The target was the antitoxin HipB from Pseudomonadota.

Target sequence: MDFYFSTESEIRVELGQRLAKLRIAKSLTQSELALKAGVGIATLQRFEQGEGATLSTFIRLMTALGAIQELDILAQTKDVTINALEQYHALKDRKRVAKKKS

Starting nanobody, numbered sequentially along the chain: QVQLQESGGGLVQAGGSLRLSCATSTHLSRINGVAWFRQAPGKEREFVAVLYWSEGSADYANSVKNRFTISRDNAKNTVYLQMNSLKPEDTAVYYCAADSPVKGSSSGEYVINWGQGTQVTVSS

Predicted starting complex, target first:
């Protein structure tokens, strides 16, 4: 999915689906993930359905899934690494990000 | 609704051990798991450990891995947190949490219930 051309609602649905897939890949039910994250199961269910959540809830869910490090690159300043800057411009230009072997 | 009662907190020297208990008001088969959280003064509540019934598996925060062990005793409707090699950084109020069925729910929904907490203080 290309977030540059997506609405907020489309992005919420995609992130909800991605979190559900990661949860299933870790063999966790919604009840089990909600318990580990310390959030209500209805809150998790709404997030997975694309209805959003607070930032705190999102952070708790990502931490409980062992995936919080994926947020490390978000909204960093411009003095971050060249790779982060190149990745940002590639996404903005709608080019597919590809791994280079050199 | 499920009621939870923590016990076993207290004062202990660094390097010592404590065992916390979380007694439930219902049979453990009526909940899906128990988690422990802790909150130090001026800090947010953080995850410590969880035990799931469906696989009998446990998971731990990195800061307590290999020092803490979660277990259960179905006959006593109680979940334990064995805390070894305690550090001053482990000083906090410890809470247990469990899911329980929503009363009157047609879909069999569950909610998280919390105990009142037990103080653990680790002195150097």
């Amino acid at each position: 999915m290309d977030f540059y051309f997506s609405t907020e609602s489309e992005i919420r649905v995609e992130l909800g689906q991605r979190l559900a897939k990661l949860r299933i890949a870790k063999s966790l039910t919604q009840s089990e993930l909600a318990l580990k994250a310390g959030v209500g199961i209805a809150t998790l269910q709404r997030f997975e359905q694309g209805e959003g959540a607070t930032l705190s809830t999102f952070i708790r869910l990502m931490t409980a899934l062992g995936a919080i490090q994926e947020l490390d690159i978000l909204a960093q300043t411009k003095d971050v690494t060249i790779n982060a800057l190149e990745q940002y411009h590639a996404l903005k230009d709608r080019k597919r990000v590809a791994k280079k072997k050199s | 609704q499920v009621q939870l009662q923590e016990s076993g907190g207290g004062l202990v020297q660094a390097g010592g051990s404590l065992r916390l208990s979380c007694a439930t008001s219902t049979h453990l088969s009526r909940i899906n798991g128990v988690a422990w959280f802790r909150q130090a003064p001026g800090k947010e509540r953080e995850f410590v450990a969880v035990l799931y019934w469906s696989e009998g598996s446990a998971d731990y925060a990195n800061s307590v891995k290999n020092r803490f062990t979660i277990s259960r005793d179905n006959a006593k409707n109680t979940v334990y947190l064995q805390m070894n090699s305690l550090k001053p950084e482990d000083t906090a109020v410890y809470y247990c949490a469990a899911d329980s069925p929503v009363k009157g729910s047609s879909s069999g929904e569950y909610v998280i219930n919390w105990g009142q907490g037990t103080q653990v203080t680790v002195s150097s």

All structures and binding effects described here were predicted by computer, and none was measured.

## Variant 1: position 99

Arginine in place of Asp99, in CDR3, scored below the starting nanobody, which remained the template. The aspartate had hydrogen-bonded to target Ser31. With the longer, oppositely charged arginine, no reliable binding pose emerged.

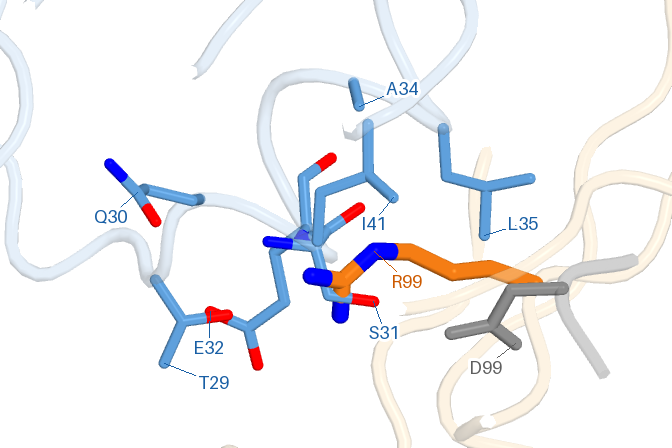
Arginine (orange) in place of Asp99 (gray), overlaid on the template's pose, with target residues including Ser31 and Leu35 in blue. Throughout, dashed lines are the polar contacts of just the one model drawn; some don't hold up in repeat predictions, and the text doesn't count them.

## Variant 2: positions 33 and 35

With tyrosine in place of Gly33 and valine in place of Ala35, both in CDR1, the modelled interaction got weaker. Gly33 had grazed target Leu35 and Ala35 had rested against it, whereas the variant could not be placed with confidence. Either larger side chain may have crowded that leucine.

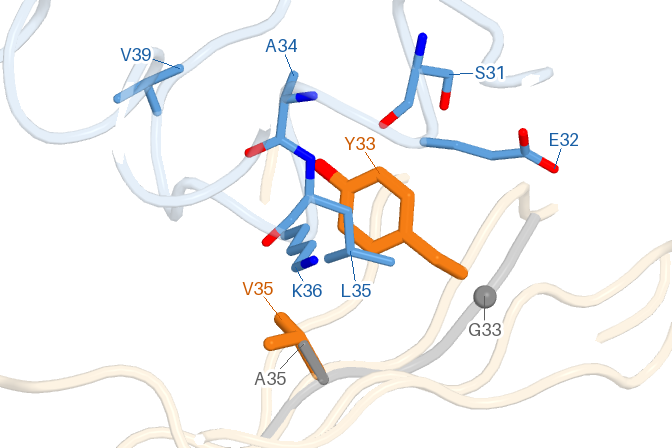
Tyrosine in place of Gly33 and valine in place of Ala35, overlaid on the template's pose near target Leu35.

## Variant 3: positions 55 and 112

Arginine in place of Glu55 (CDR2) and leucine in place of Ile112 (CDR3) strengthened the modelled interaction, and both entered the template. Glu55 had made no lasting contact, but Arg55 formed a salt bridge with target Glu32 and a hydrogen bond to the backbone of target Ser27. Residue 112 moved its packing from target Leu35 to Gly38 and Val39. A positive charge beside an acidic target residue plausibly helped, though neither mutation was tested alone.

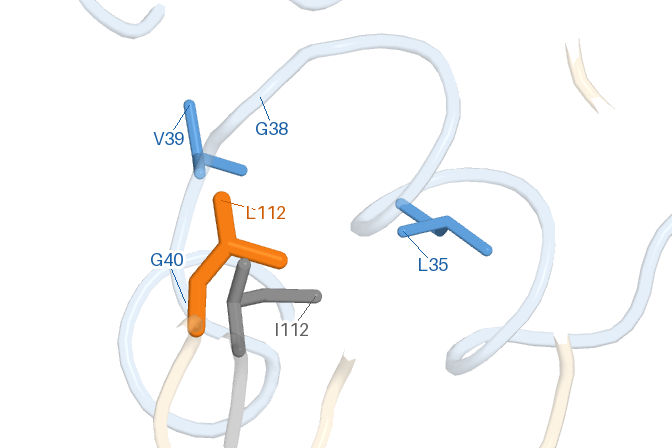
Leucine in place of Ile112, with target Leu35, Gly38 and Val39.

## Variant 4: positions 52 and 112

Arginine in place of Tyr52 (CDR2), with phenylalanine in place of Leu112, scored far below the template. Tyr52 had lain against target Leu28 and Glu32, and Leu112 against target Gly38 and Val39. No dependable pose remained, so either patch could have been disrupted.

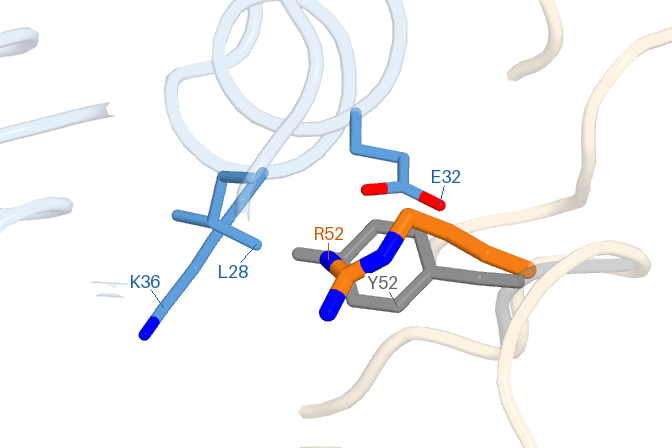
Arginine in place of Tyr52, overlaid on the template's pose near target Leu28, Glu32 and Lys36.

## Variant 5: positions 99 and 109

Two CDR3 mutations, serine in place of Asp99 and aspartate in place of Glu109, scored above the template and were kept. Ser99 gave up the hydrogen bond to target Ser31 and only brushed target Leu35, while residue 109 had no stable contact before or after. Binder Tyr110 newly packed against target Ile41, so the benefit may have come from the loop settling differently.

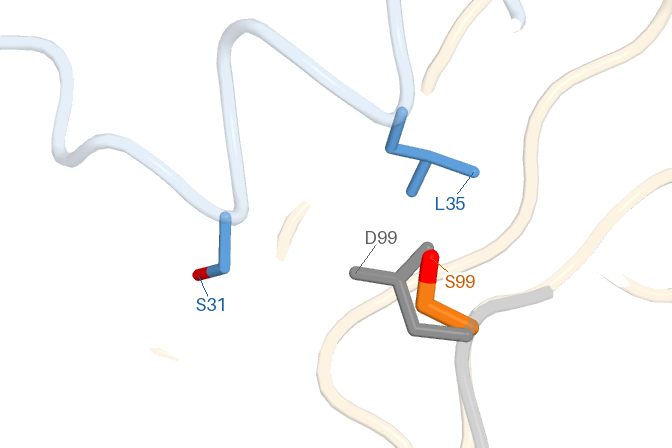
Serine in place of Asp99, with target Ser31 and Leu35.

## Variant 6: positions 32 and 50

Glycine in place of Asn32 (CDR1) and isoleucine in place of Val50 (CDR2) left the modelled interaction essentially unchanged, and neither was kept. Ile50 reached target Lys36 as well as Leu35. However, Gly32 lost the asparagine's hydrogen bond to target Ser31 and merely skimmed target Glu32, whose backbone also lost its bond with binder Tyr52. Gains and losses may have cancelled.

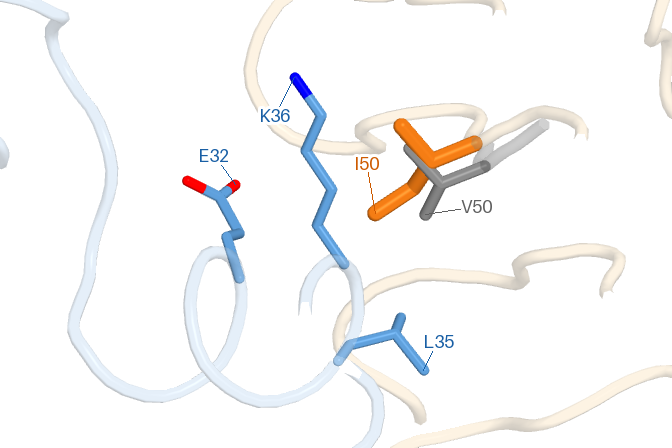
Isoleucine in place of Val50, with target Glu32, Leu35 and Lys36.

## Variant 7: positions 52 and 99

Arginine in place of both Tyr52 and Ser99 made the modelled interaction much weaker. In the template, Tyr52 had packed against target Leu28 and Glu32 and hydrogen-bonded to the latter's backbone, while Ser99 just reached target Leu35. The variant had no trustworthy pose, as with the earlier arginines at these positions.

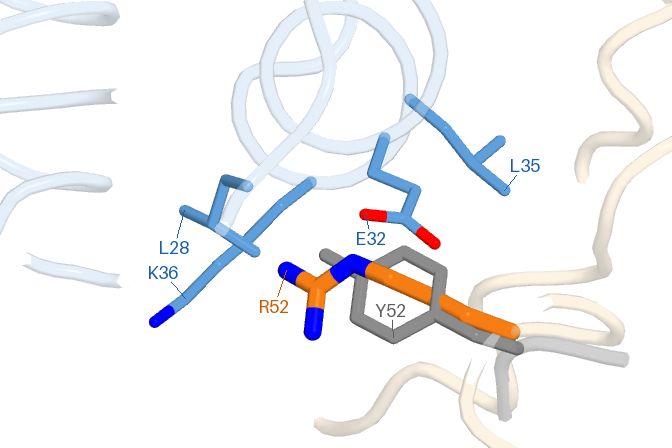
Arginine in place of Tyr52, overlaid on the template's pose beside target Leu28, Glu32 and Leu35.

## Variant 8: positions 35 and 97

A variant with valine in place of Ala35 and phenylalanine in place of Ala97 (CDR3) fell far below the template. Val35 still met target Leu35, and residue 97 went from grazing that leucine to lying on target Gly38. Elsewhere, binder Phe37 came off target Ala37, binder Leu112 came off target Gly38, and binder Tyr52 lost its hydrogen bond. The added bulk seemed to displace existing contacts.

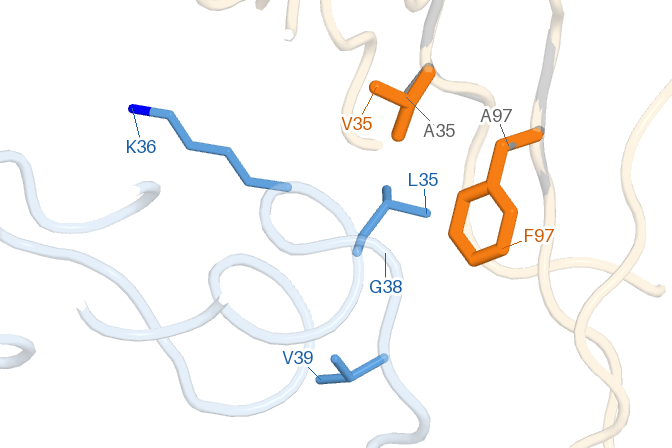
Valine in place of Ala35 and phenylalanine in place of Ala97, with the template overlaid on the new pose near target Leu35 and Gly38.

## Variant 9: positions 52 and 110

Valine in place of Tyr52 and arginine in place of Tyr110 (CDR3) sharply weakened the modelled interaction. The mutations removed one aromatic ring from target Leu28 and Glu32 and another from target Ile41. The resulting pose was too uncertain to read, but lost packing was a likely cause.

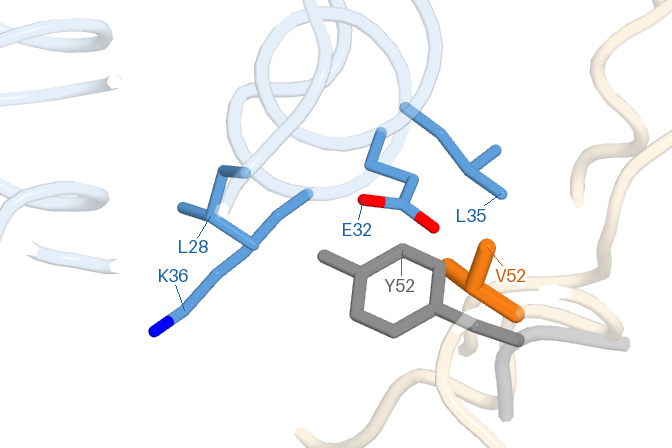
Valine in place of Tyr52, overlaid on the template's pose near target Leu28 and Glu32.

## Variant 10: position 53

With leucine in place of Trp53, in CDR2, the modelled interaction got stronger, and this became the template. Neither side chain held a steady contact with the target. Binder Ser99 now packed against target Leu35, while binder Ser54 lost a hydrogen bond to target Glu32 and binder Leu112 left target Val39. These mixed changes did not clearly explain the gain.

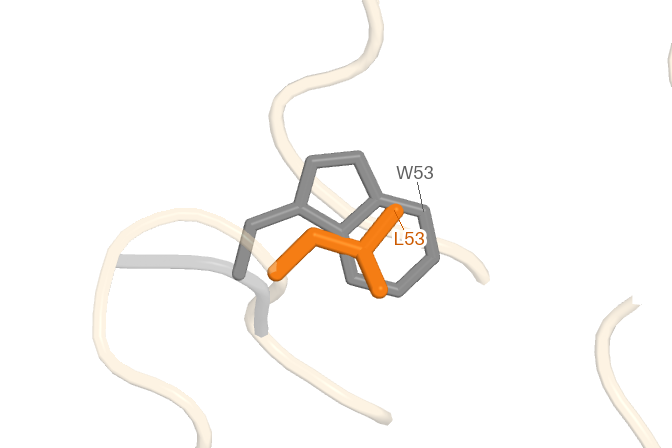
Leucine in place of Trp53, with no target residue near enough to draw.

## Variant 11: positions 59 and 99

Glutamate in place of Asp59 (CDR2) and arginine in place of Ser99 together scored far below the template. Asp59 had formed a salt bridge with target Lys36, and Ser99 had sat against target Leu35. The variant could not be positioned reliably. Arginine at 99 had already hurt on its own, making it a suspect, but the longer acid at 59 may also have contributed.

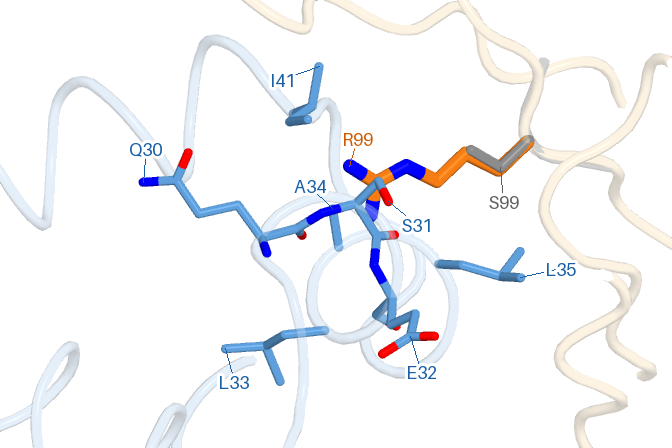
Arginine in place of Ser99, overlaid on the template's pose near target Ser31, Leu35 and Ile41.

## Variant 12: positions 52 and 112

Alanine in place of Tyr52, with methionine in place of Leu112, gave a much weaker modelled interaction. No convincing pose was found. Alanine was probably too small to cover target Leu28 and Glu32 as the ring had, and the flexible methionine may not have matched leucine's fit against target Leu35 and Gly38.

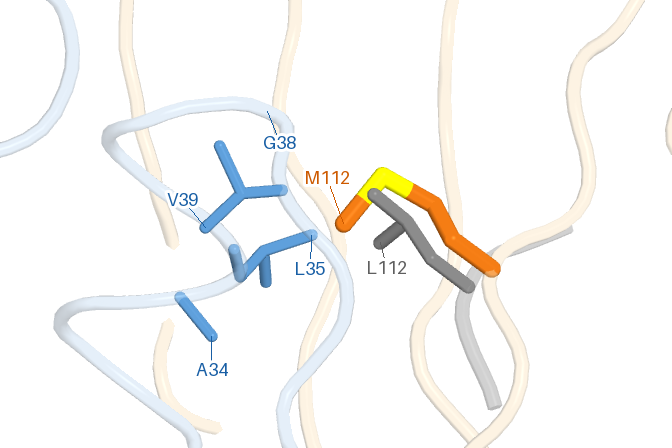
Methionine in place of Leu112, with target Leu35, Gly38 and Val39.

## Variant 13: position 52

Arginine in place of Tyr52, this time alone, scored far below the template. Replacing the ring that lay on target Leu28 and Glu32 was enough to leave the pose unresolved. Although arginine could in principle pair with that glutamate, this position appeared to need tyrosine's shape and packing more than a complementary charge.

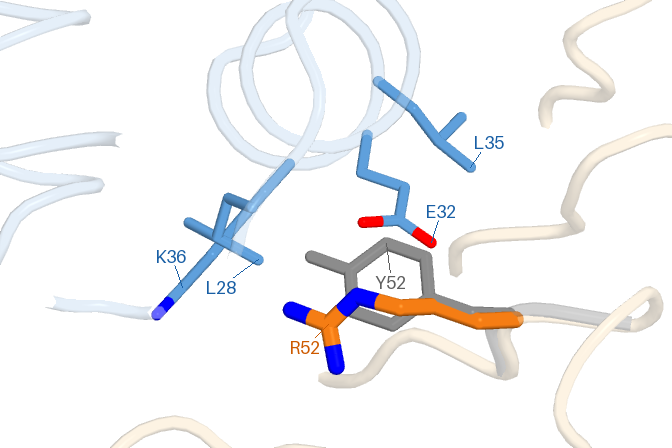
Arginine in place of Tyr52, overlaid on the template's pose among target Leu28, Glu32, Leu35 and Lys36.

## Variant 14: positions 99 and 112

Putting aspartate back in place of Ser99, with valine in place of Leu112, greatly weakened the modelled interaction. Asp99 regained its hydrogen bond to target Ser31 and packed against that serine and target Leu35. The shorter Val112 lost leucine's contacts with target Leu35 and Gly38. That loss, the cost of partly burying a charge at 99, or both could have outweighed the restored bond.

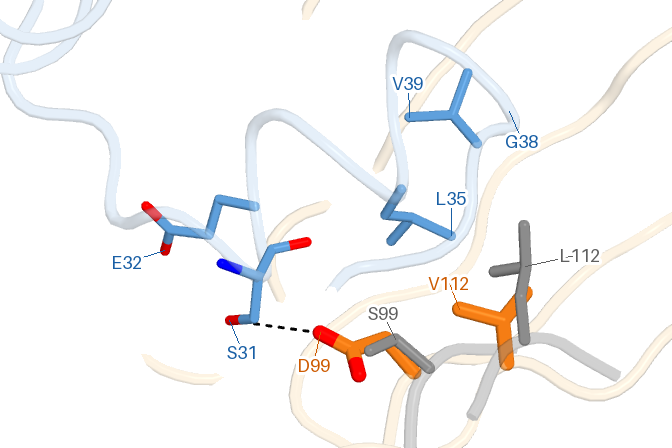
Aspartate in place of Ser99 and valine in place of Leu112, with target Ser31, Leu35 and Gly38.

## Variant 15: positions 33 and 112

Alanine in place of Gly33 and glutamate in place of Leu112 scored below the template. The pose shifted, with Glu112 leaving target Leu35 and Gly38 to meet target Gly40 and hydrogen-bond to the backbone of target Ile41. Ala33 made only glancing contact with target Glu32 and Leu35. Binder Asp59 gained packing against target Lys36, but binder Phe37, Val50 and Trp114 lost theirs against target Ala37, Leu35 and Gly38, respectively. The new contacts apparently did not repay the lost nonpolar packing.

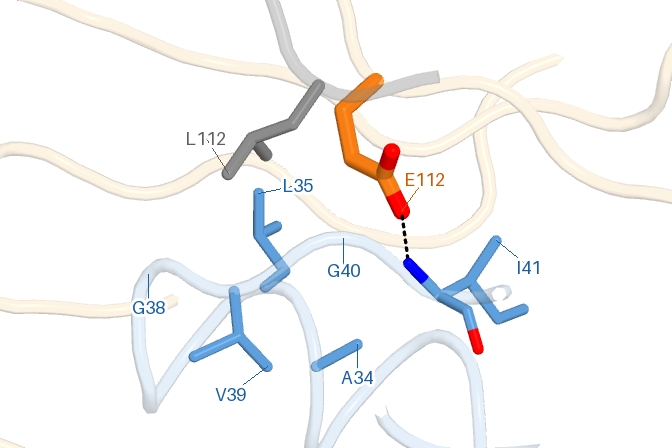
Glutamate in place of Leu112, with target Leu35, Gly38, Gly40 and Ile41.

## Variant 16: positions 33 and 52

With valine in place of Gly33 and histidine in place of Tyr52, the modelled interaction became far weaker. There was no credible pose to inspect. Valine may have crowded target Leu35, which glycine had only brushed, and histidine's smaller, more polar ring may have fitted poorly against target Leu28 and Glu32.

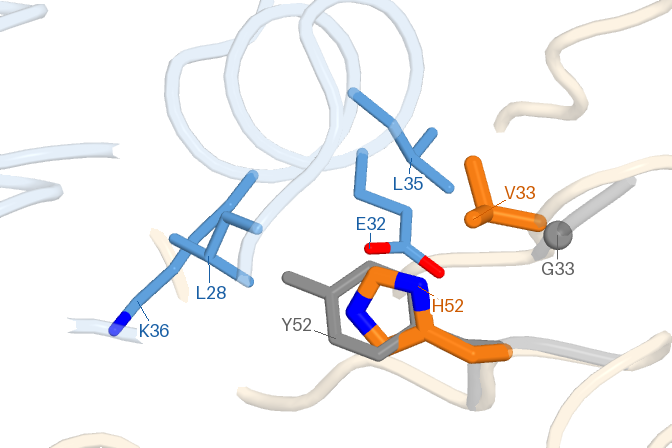
Histidine in place of Tyr52 and valine in place of Gly33, overlaid on the template's pose near target Leu28, Glu32 and Leu35.

## The resulting design

The best design was variant 10, carrying Leu53, Arg55, Ser99, Asp109 and Leu112. It scored far above the starting nanobody, and its interface was predicted with moderate confidence.

Final sequence: QVQLQESGGGLVQAGGSLRLSCATSTHLSRINGVAWFRQAPGKEREFVAVLYLSRGSADYANSVKNRFTISRDNAKNTVYLQMNSLKPEDTAVYYCAASSPVKGSSSGDYVLNWGQGTQVTVSS

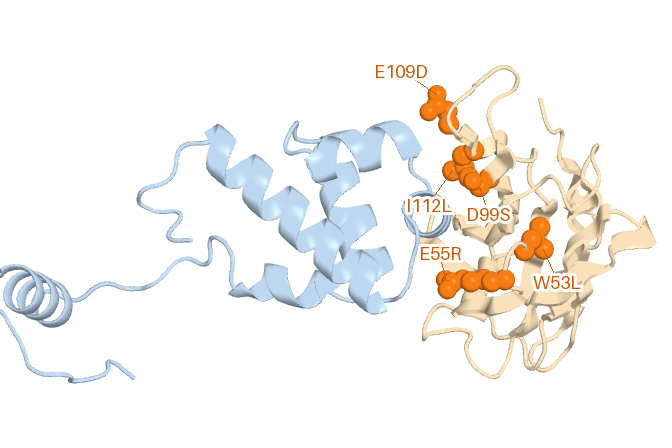
The whole final complex, with the target pale blue, the binder pale orange and side chains that differ from the start as orange spheres.

The predictions favored a binder that covered target Leu35 and Gly38 with closely fitting, uncharged side chains. Binder Ala35, Val50, Ser99 and Leu112 surrounded the leucine, while Leu112 and framework Phe37 and Trp114 covered the glycine. Leucine was the preferred residue at 112, though it was always changed alongside another position. Binder Tyr110 added packing against target Ser31 and Ile41. The clearest preference was for Tyr52 against target Leu28 and Glu32, since every variant that replaced it scored far below its template.

Charge was favored where it found a partner, with binder Arg55 at target Glu32 and binder Asp59 at target Lys36, against which framework Phe47 also lay. Leucine was preferred to tryptophan at binder position 53, despite making no steady contact.

The predictions argued against arginine at binder positions 52 and 99. On the less certain evidence of paired mutations, they also disfavored extra bulk at 33, 35 and 97, and a shorter or charged side chain at 112.